A minibinder against a tail tubular protein

The target was a tail tubular protein, a structural component of a bacteriophage tail. Its site was largely helical, with a nonpolar patch bordered by charged side chains. A 69-residue minibinder covered it with its second and third helices and the loop between them.

Target sequence: MAITNYSELKTSIANFLARDDLTTQIPDFISLAESRMSREMNARSQEKRATATLTGGDAFVSLPTDLRSIRLVKLNTSPKEVLEYYTPAKLDELYASNAQGKPRAYTIIGSEIKFAPEPDSAYTAEIVYMEGVPDLSDSNTTNIILTRHPDAYLYGALAAASVYLMDDQKTTVYEQLFTRAIDEVKREEERSKQAGSALQMKSDYGELT

Starting binder: RSPAEEVEALAEYMERQMAERGIPPREQRFLRLMLARLRANPERVTAITVRSLIRFFGVDEEEFRRFAQ

Modelled complex:
């Protein structure tokens, strides 16, 4: 059976359950599977690029709302310069004078990126980052995990449904299948990171949540 | 401890987790539905059921074992 979107996923789950009394719960089973996948694996992310305008005297710029992690930040100067990441504490230590200048480094505080030195004029920064994989819904019917690993979604939702039905035999089977599917996603993501030479960067605020 | 008492300990623990960990409201509603089903049939609840439930809601299994003693 081909599962390429949210509607087909719901249909497939219903078919495996062989019941018509759980239709309203199927979205809940999928949501639980997504929450668990988010905790147990690094979901595959799409690389994106955003630009930001830095204003003289203002060290802060809002991050894209869909940002999961930064790959690199560069200043759009001639030549372009890649900025260094430091933790908030280290950045404040290295740039304690608060003197303005051409930004050389950055950190992440909450939902903002802080540049240091504080800009002495206008600059344009380019942020290359990984977008988090959004959850499925009636208004967001596909994502990269469903496209590449439909079995993770299917078996995760069926495992959740099996717990709901208190069916130990099916819970055992679908948990095993779900775990195998999660492991495959993790192996593919790790291989993709090595092949791409990309370094996933984690921020202090992302690790604290 | 009887099966009903074990399910009630699980339910008390999970309801505390909903209050403390900021579990999303949609998941909270669904967790309450799942717990109601367990309460209705405590003899059917097994370690397999409990472990899977804990994993789906991101609850600390070691902390639950200490709580359920």
């Amino acid at each position: 059976m081909a599962i390429t979107n949210y509607s087909e996923l719901k249909t497939s789950i219903a078919n495996f359950l062989a019941r018509d009394d759980l239709t309203t719960q199927i979205p809940d089973f999928i949501s639980l599977a997504e929450s668990r996948m988010s905790r147990e694996m690094n979901a595959r992310s799409q690389e994106k690029r955003a630009t930001a305008t830095l204003t003289g005297g203002d060290a802060f710029v809002s991050l894209p709302t869909d940002l999961r992690s930064i790959r690199l930040v560069k200043l759009n100067t001639s030549p372009k310069e890649v900025l260094e990441y430091y933790t908030p504490a280290k950045l404040d230590e290295l740039y304690a004078s608060n003197a303005q200048g051409k930004p050389r480094a950055y950190t992440i505080i909450g939902s903002e990126i802080k540049f240091a030195p504080e800009p002495d004029s206008a600059y344009t920064a380019e942020i290359v980052y990984m977008e988090g994989v959004p959850d499925l819904s009636d208004s967001n019917t596909t994502n990269i995990i469903l496209t590449r690993h439909p079995d993770a979604y299917l078996y995760g939702a069926l495992a959740a449904a099996s717990v709901y039905l208190m069916d130990d035999q099916k819970t055992t089977v679908y948990e095993q299948l779900f775990t195998r599917a999660i492991d495959e996603v993790k192996r593919e993501e790790e291989r993709s990171k090595q092949a791409g030479s990309a370094l996933q960067m984690k921020s202090d605020y992302g690790e604290l949540t | 401890r009887s099966p009903a008492e074990e399910v009630e300990a699980l339910a008390e623990y999970m309801e505390r987790q909903m209050a403390e960990r900021g579990i999303p409201p949609r998941e909270q509603r669904f967790l309450r539905l799942m717990l109601a089903r367990l309460r209705a049939n405590p003899e059917r609840v097994t370690a397999i059921t409990v472990r899977s439930l804990i994993r789906f809601f991101g609850v600390d299994e070691e902390e639950f074992r200490r709580f359920a003693q």

All structures were modelled, so every effect on binding described here is a prediction rather than a measurement.

The first design combined E27K and R55P and ranked lower than the start. In the binder's second helix, Lys27 kept a hydrogen bond to target Ser35 but left Leu32. In the third, Pro55 gave up arginine's salt bridge to target Glu175, and may also have strained the helix.

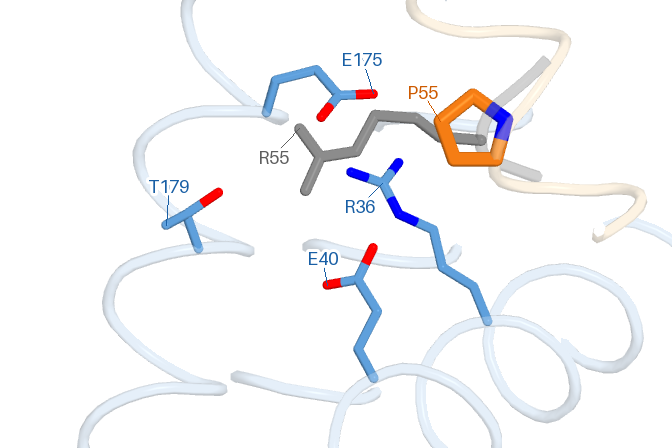
R55P beside target Arg36 and Glu175, with the old side chain gray, the new one orange and target residues blue. Throughout, dashed lines are the polar contacts of just the one model drawn; the text counts only contacts that most of the models share.

With M34I and F56D, the ranking hardly moved, and the start remained the running best. Binder Ile34 lost most of methionine's contact with target Val163 and Tyr164. Binder Asp56 abandoned the ring's contacts with target Ala159, Ala160 and Phe178 and lay near the like-charged Glu175, but a new salt bridge to Arg36 may have compensated.

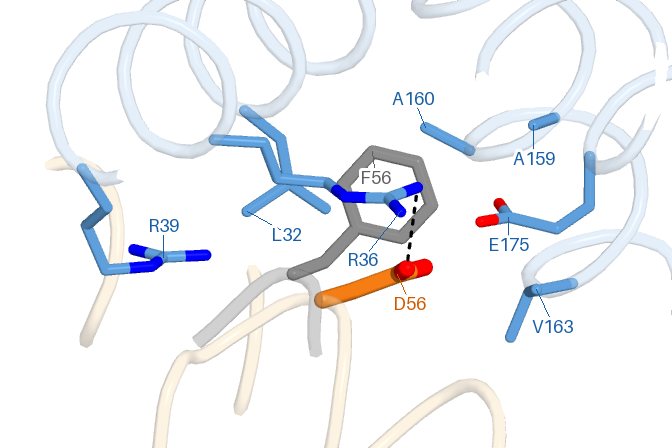
F56D among target Arg36, Ala159, Ala160 and Glu175.

F30L with L53F strengthened the modelled interaction, and both were carried forward. Binder Leu30 still lay against target Asp28 and Leu32 but no longer reached Phe29 or Tyr164. Binder Leu33 now met target Asp28 and Tyr164, perhaps using room the ring had vacated. In the third helix, binder Phe53 only grazed target Val163, against which leucine had packed.

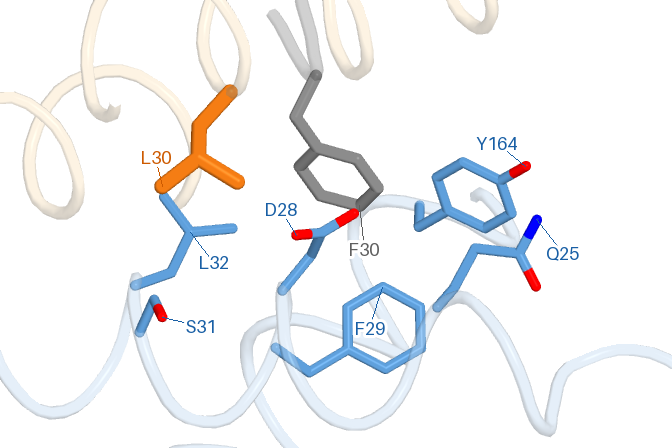
F30L near target Asp28, Phe29, Leu32 and Tyr164.

A design adding T49E and R55M ranked far lower than the new running best. Binder Glu49 replaced a hydrogen bond to target Asp168 with a probably repulsive pairing of carboxylates. Binder Met55 stayed against target Arg36 but lacked the salt bridge that arginine made, in this background, to target Glu40.

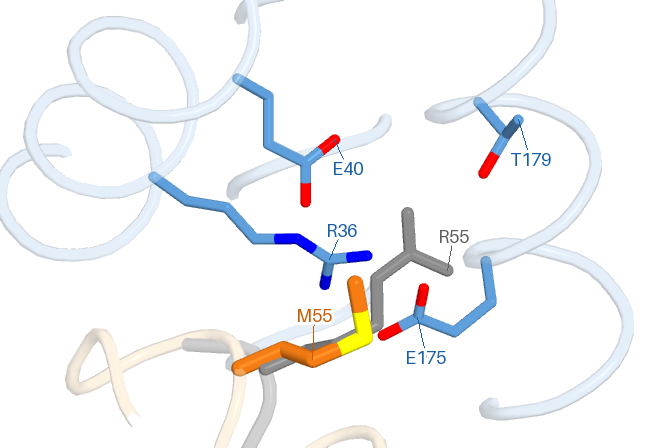
R55M with target Arg36, Glu40 and Glu175.

I48L and F56I made the modelled interaction much weaker. Early in the third helix, binder Leu48 retained target Asp168 but lost Thr171. Binder Ile56 touched target Ala159, Ala160 and Val163, yet no longer spanned Leu32, Arg36 and Phe178. Both mutations preserved nonpolar character, which suggested a problem of shape.

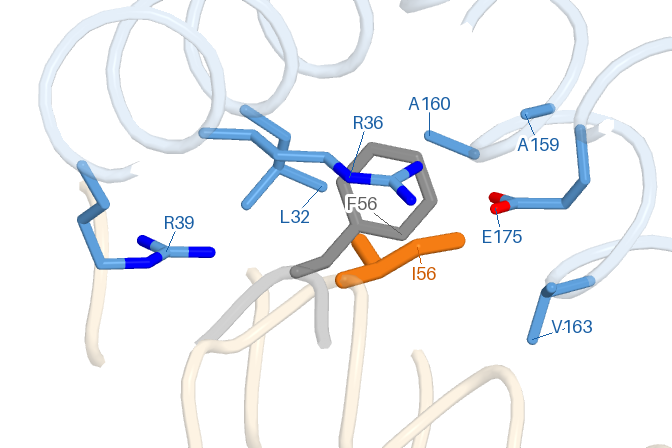
F56I among target Leu32, Arg36, Ala159, Ala160 and Val163.

Pairing L30F with G58D lowered the ranking. The restored binder Phe30 regained target Phe29, and binder Asp58, in a loop, formed a salt bridge to target Arg39, which glycine had scarcely touched. Binder Arg55, however, lost its bridge to target Glu40. The added contacts did not account for the decline.

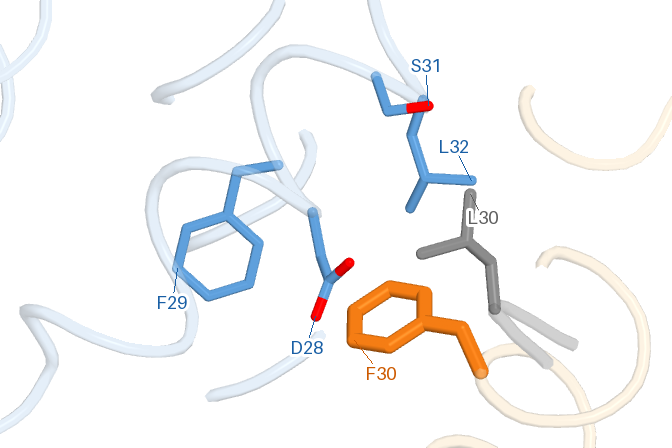
L30F beside target Asp28, Phe29 and Leu32.

The design bearing I48F and T49N ranked much lower. Binder Phe48 extended its contacts to target Thr172, while binder Asn49 lost threonine's hydrogen bond to target Asp168. The bond from binder Ser52 to target Glu175 also disappeared, so the larger side chains may have unseated this stretch of helix.

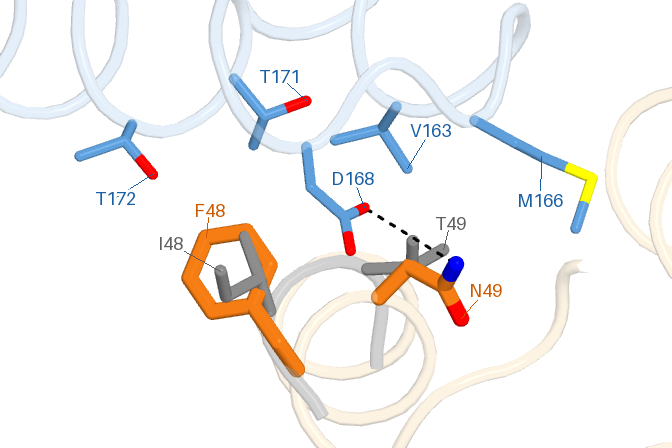
I48F and T49N near target Met166, Asp168, Thr171 and Thr172.

V45L and G58Y, both in loops, greatly weakened the modelled interaction. Binder Leu45 lost valine's marginal contact with target Met166, and binder Tyr58, like glycine, merely brushed target Arg39. Polar links to target Ser31 and Glu40 vanished. Replacing glycine could have restricted the backbone, but the contacts explained little of so large a fall.

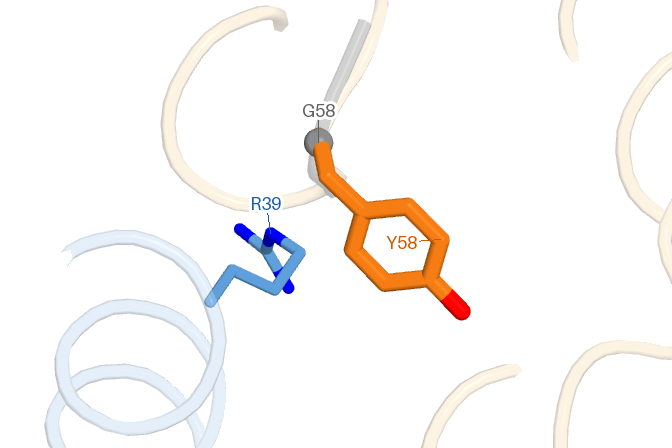
G58Y next to target Arg39.

With L30A and T49V, the design ranked higher and became the running best. Binder Ala30 preserved contact with target Asp28 and Leu32, while binder Leu31, Leu33 and Met34 gained target Leu32, Gln25 and Ala160, respectively, as though the helix had settled closer. Binder Val49 exchanged the hydrogen bond to target Asp168 for nonpolar contact with Met166. Either mutation could have supplied the benefit.

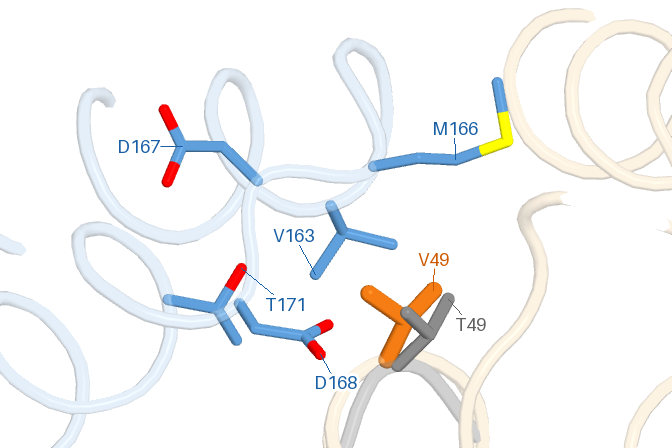
T49V beside target Met166 and Asp168.

L31P and L38R left the modelled interaction far weaker. Binder Pro31 lost contact with target Leu32 and probably distorted the second helix, since nearby binder Glu27 lost its links to target Ser35 and Arg39. Binder Arg38 gained a hydrogen bond to the backbone of target Val163, but put a charged side chain against nonpolar Met166, where leucine had rested.

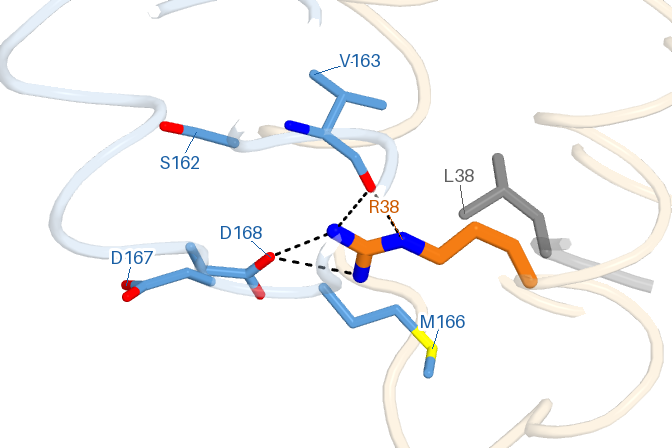
L38R near target Val163 and Met166.

The combination of A30Y and T46Y ranked far below the running best. No reliable pose emerged, so the new contacts could not be read. Tyrosine may have crowded target Asp28 and Leu32 where binder Ala30 had fitted, or disrupted the hydrogen bond from binder Thr46 to target Asp168.

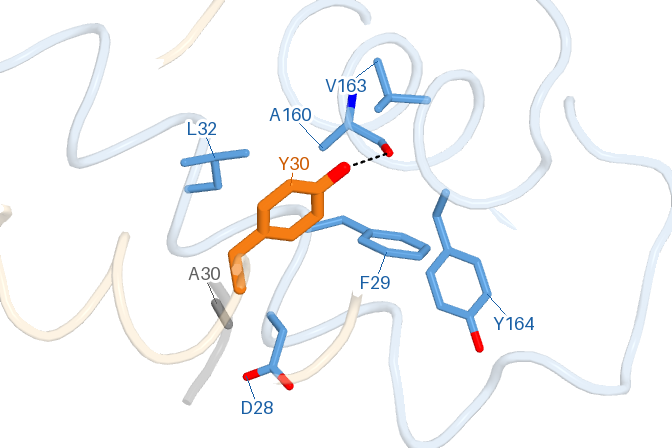
A30Y with target Asp28, Leu32 and Tyr164.

After E27Q and I48K, the modelled interaction was much weaker. Neutral binder Gln27 kept the hydrogen bond to target Ser35 but forfeited the salt bridge to Arg39. Binder Lys48 traded packing against target Thr171 for a hydrogen bond to Thr172, forming no salt bridge with Asp168, and binder Ser52 parted from target Glu175.

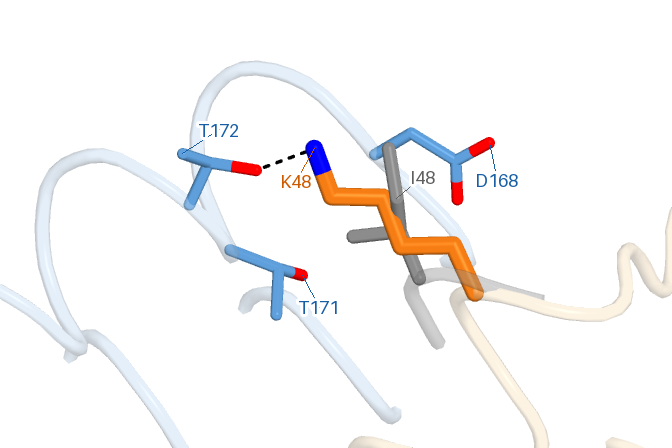
I48K among target Asp168, Thr171 and Thr172.

R29M and L33H left the ranking essentially unchanged and were not retained. Binder Met29 lost the salt bridge to target Asp28, while binder His33 left target Gln25 and only skimmed Asp28 and Tyr164. These second-helix contacts therefore seemed dispensable.

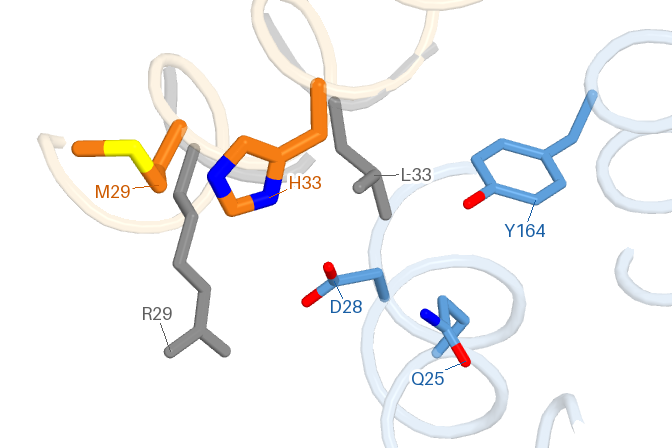
L33H and R29M near target Gln25, Asp28 and Tyr164.

A design with R44K and F53Y ranked about level with the running best, which stayed in place. In the binder's connecting loop, Lys44 remained against target Met166 without arginine's hydrogen bond to the Leu165 backbone. Binder Tyr53 had as little contact with target Val163 as phenylalanine had. Neither difference appeared to matter much.

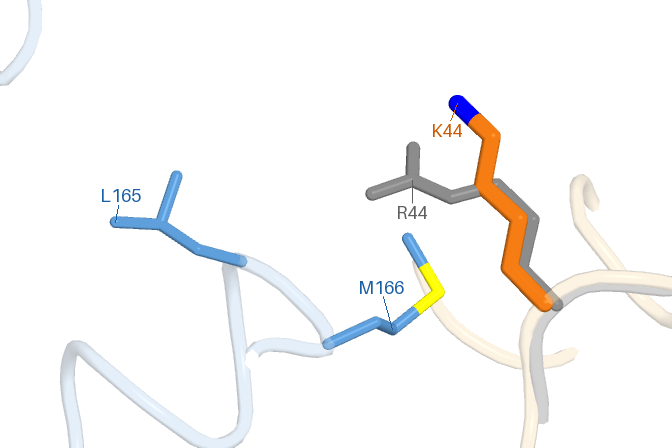
R44K beside target Leu165 and Met166.

L31Q together with F53A gave a stronger modelled interaction, and both were kept. Binder Gln31 largely withdrew from target Leu32, which binder Phe57 now contacted, and binder Ala53 stayed at the fringe of target Val163. Removing the ring may have let the helices rearrange, though the contacts offered no firm explanation.

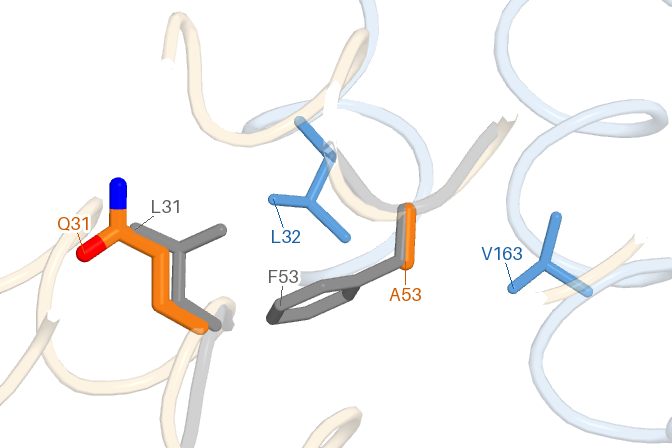
L31Q and F53A near target Leu32 and Val163, with the old binder superimposed on the new pose.

This design was the best overall and ranked far higher than the start, from which it differed by F30A, L31Q, T49V and L53A.

Final binder: RSPAEEVEALAEYMERQMAERGIPPREQRAQRLMLARLRANPERVTAIVVRSAIRFFGVDEEEFRRFAQ

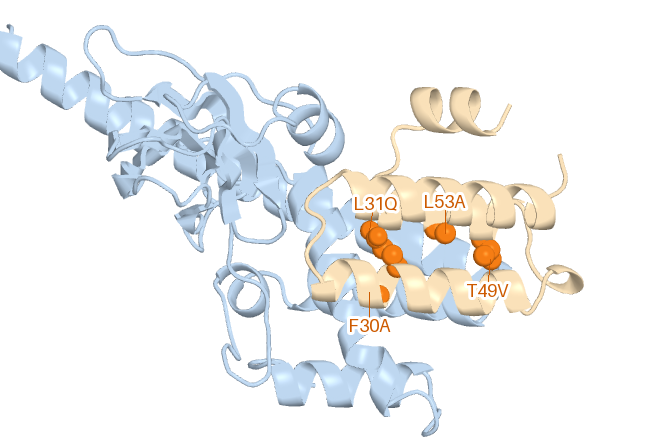
The final complex, with the target pale blue, the binder pale orange and side chains differing from the start as orange spheres.

The predictions favored a binder that covered the nonpolar patch without excess bulk. Binder Met34 lay over target Ala160, Val163 and Tyr164, binder Leu38 and Val49 met target Met166, and binder Phe56 reached from target Leu32 to Phe178. Aspartate at binder position 56 was tolerated in one pairing, so the ring was not clearly essential. Because mutations came in pairs, each preference remained an inference: a small residue at binder position 30, isoleucine at 48 and a compact nonpolar residue at 49, with no need for large hydrophobic groups at 31 or 53.

Around the patch, the predictions favored keeping binder Glu27 against target Ser35 and Arg39, binder Thr46 against target Asp168, and binder Arg55 within reach of target Glu175 or Glu40. They weighed against helical prolines, aromatic rings at binder position 30, larger polar or acidic residues at 49, and replacement of Gly58.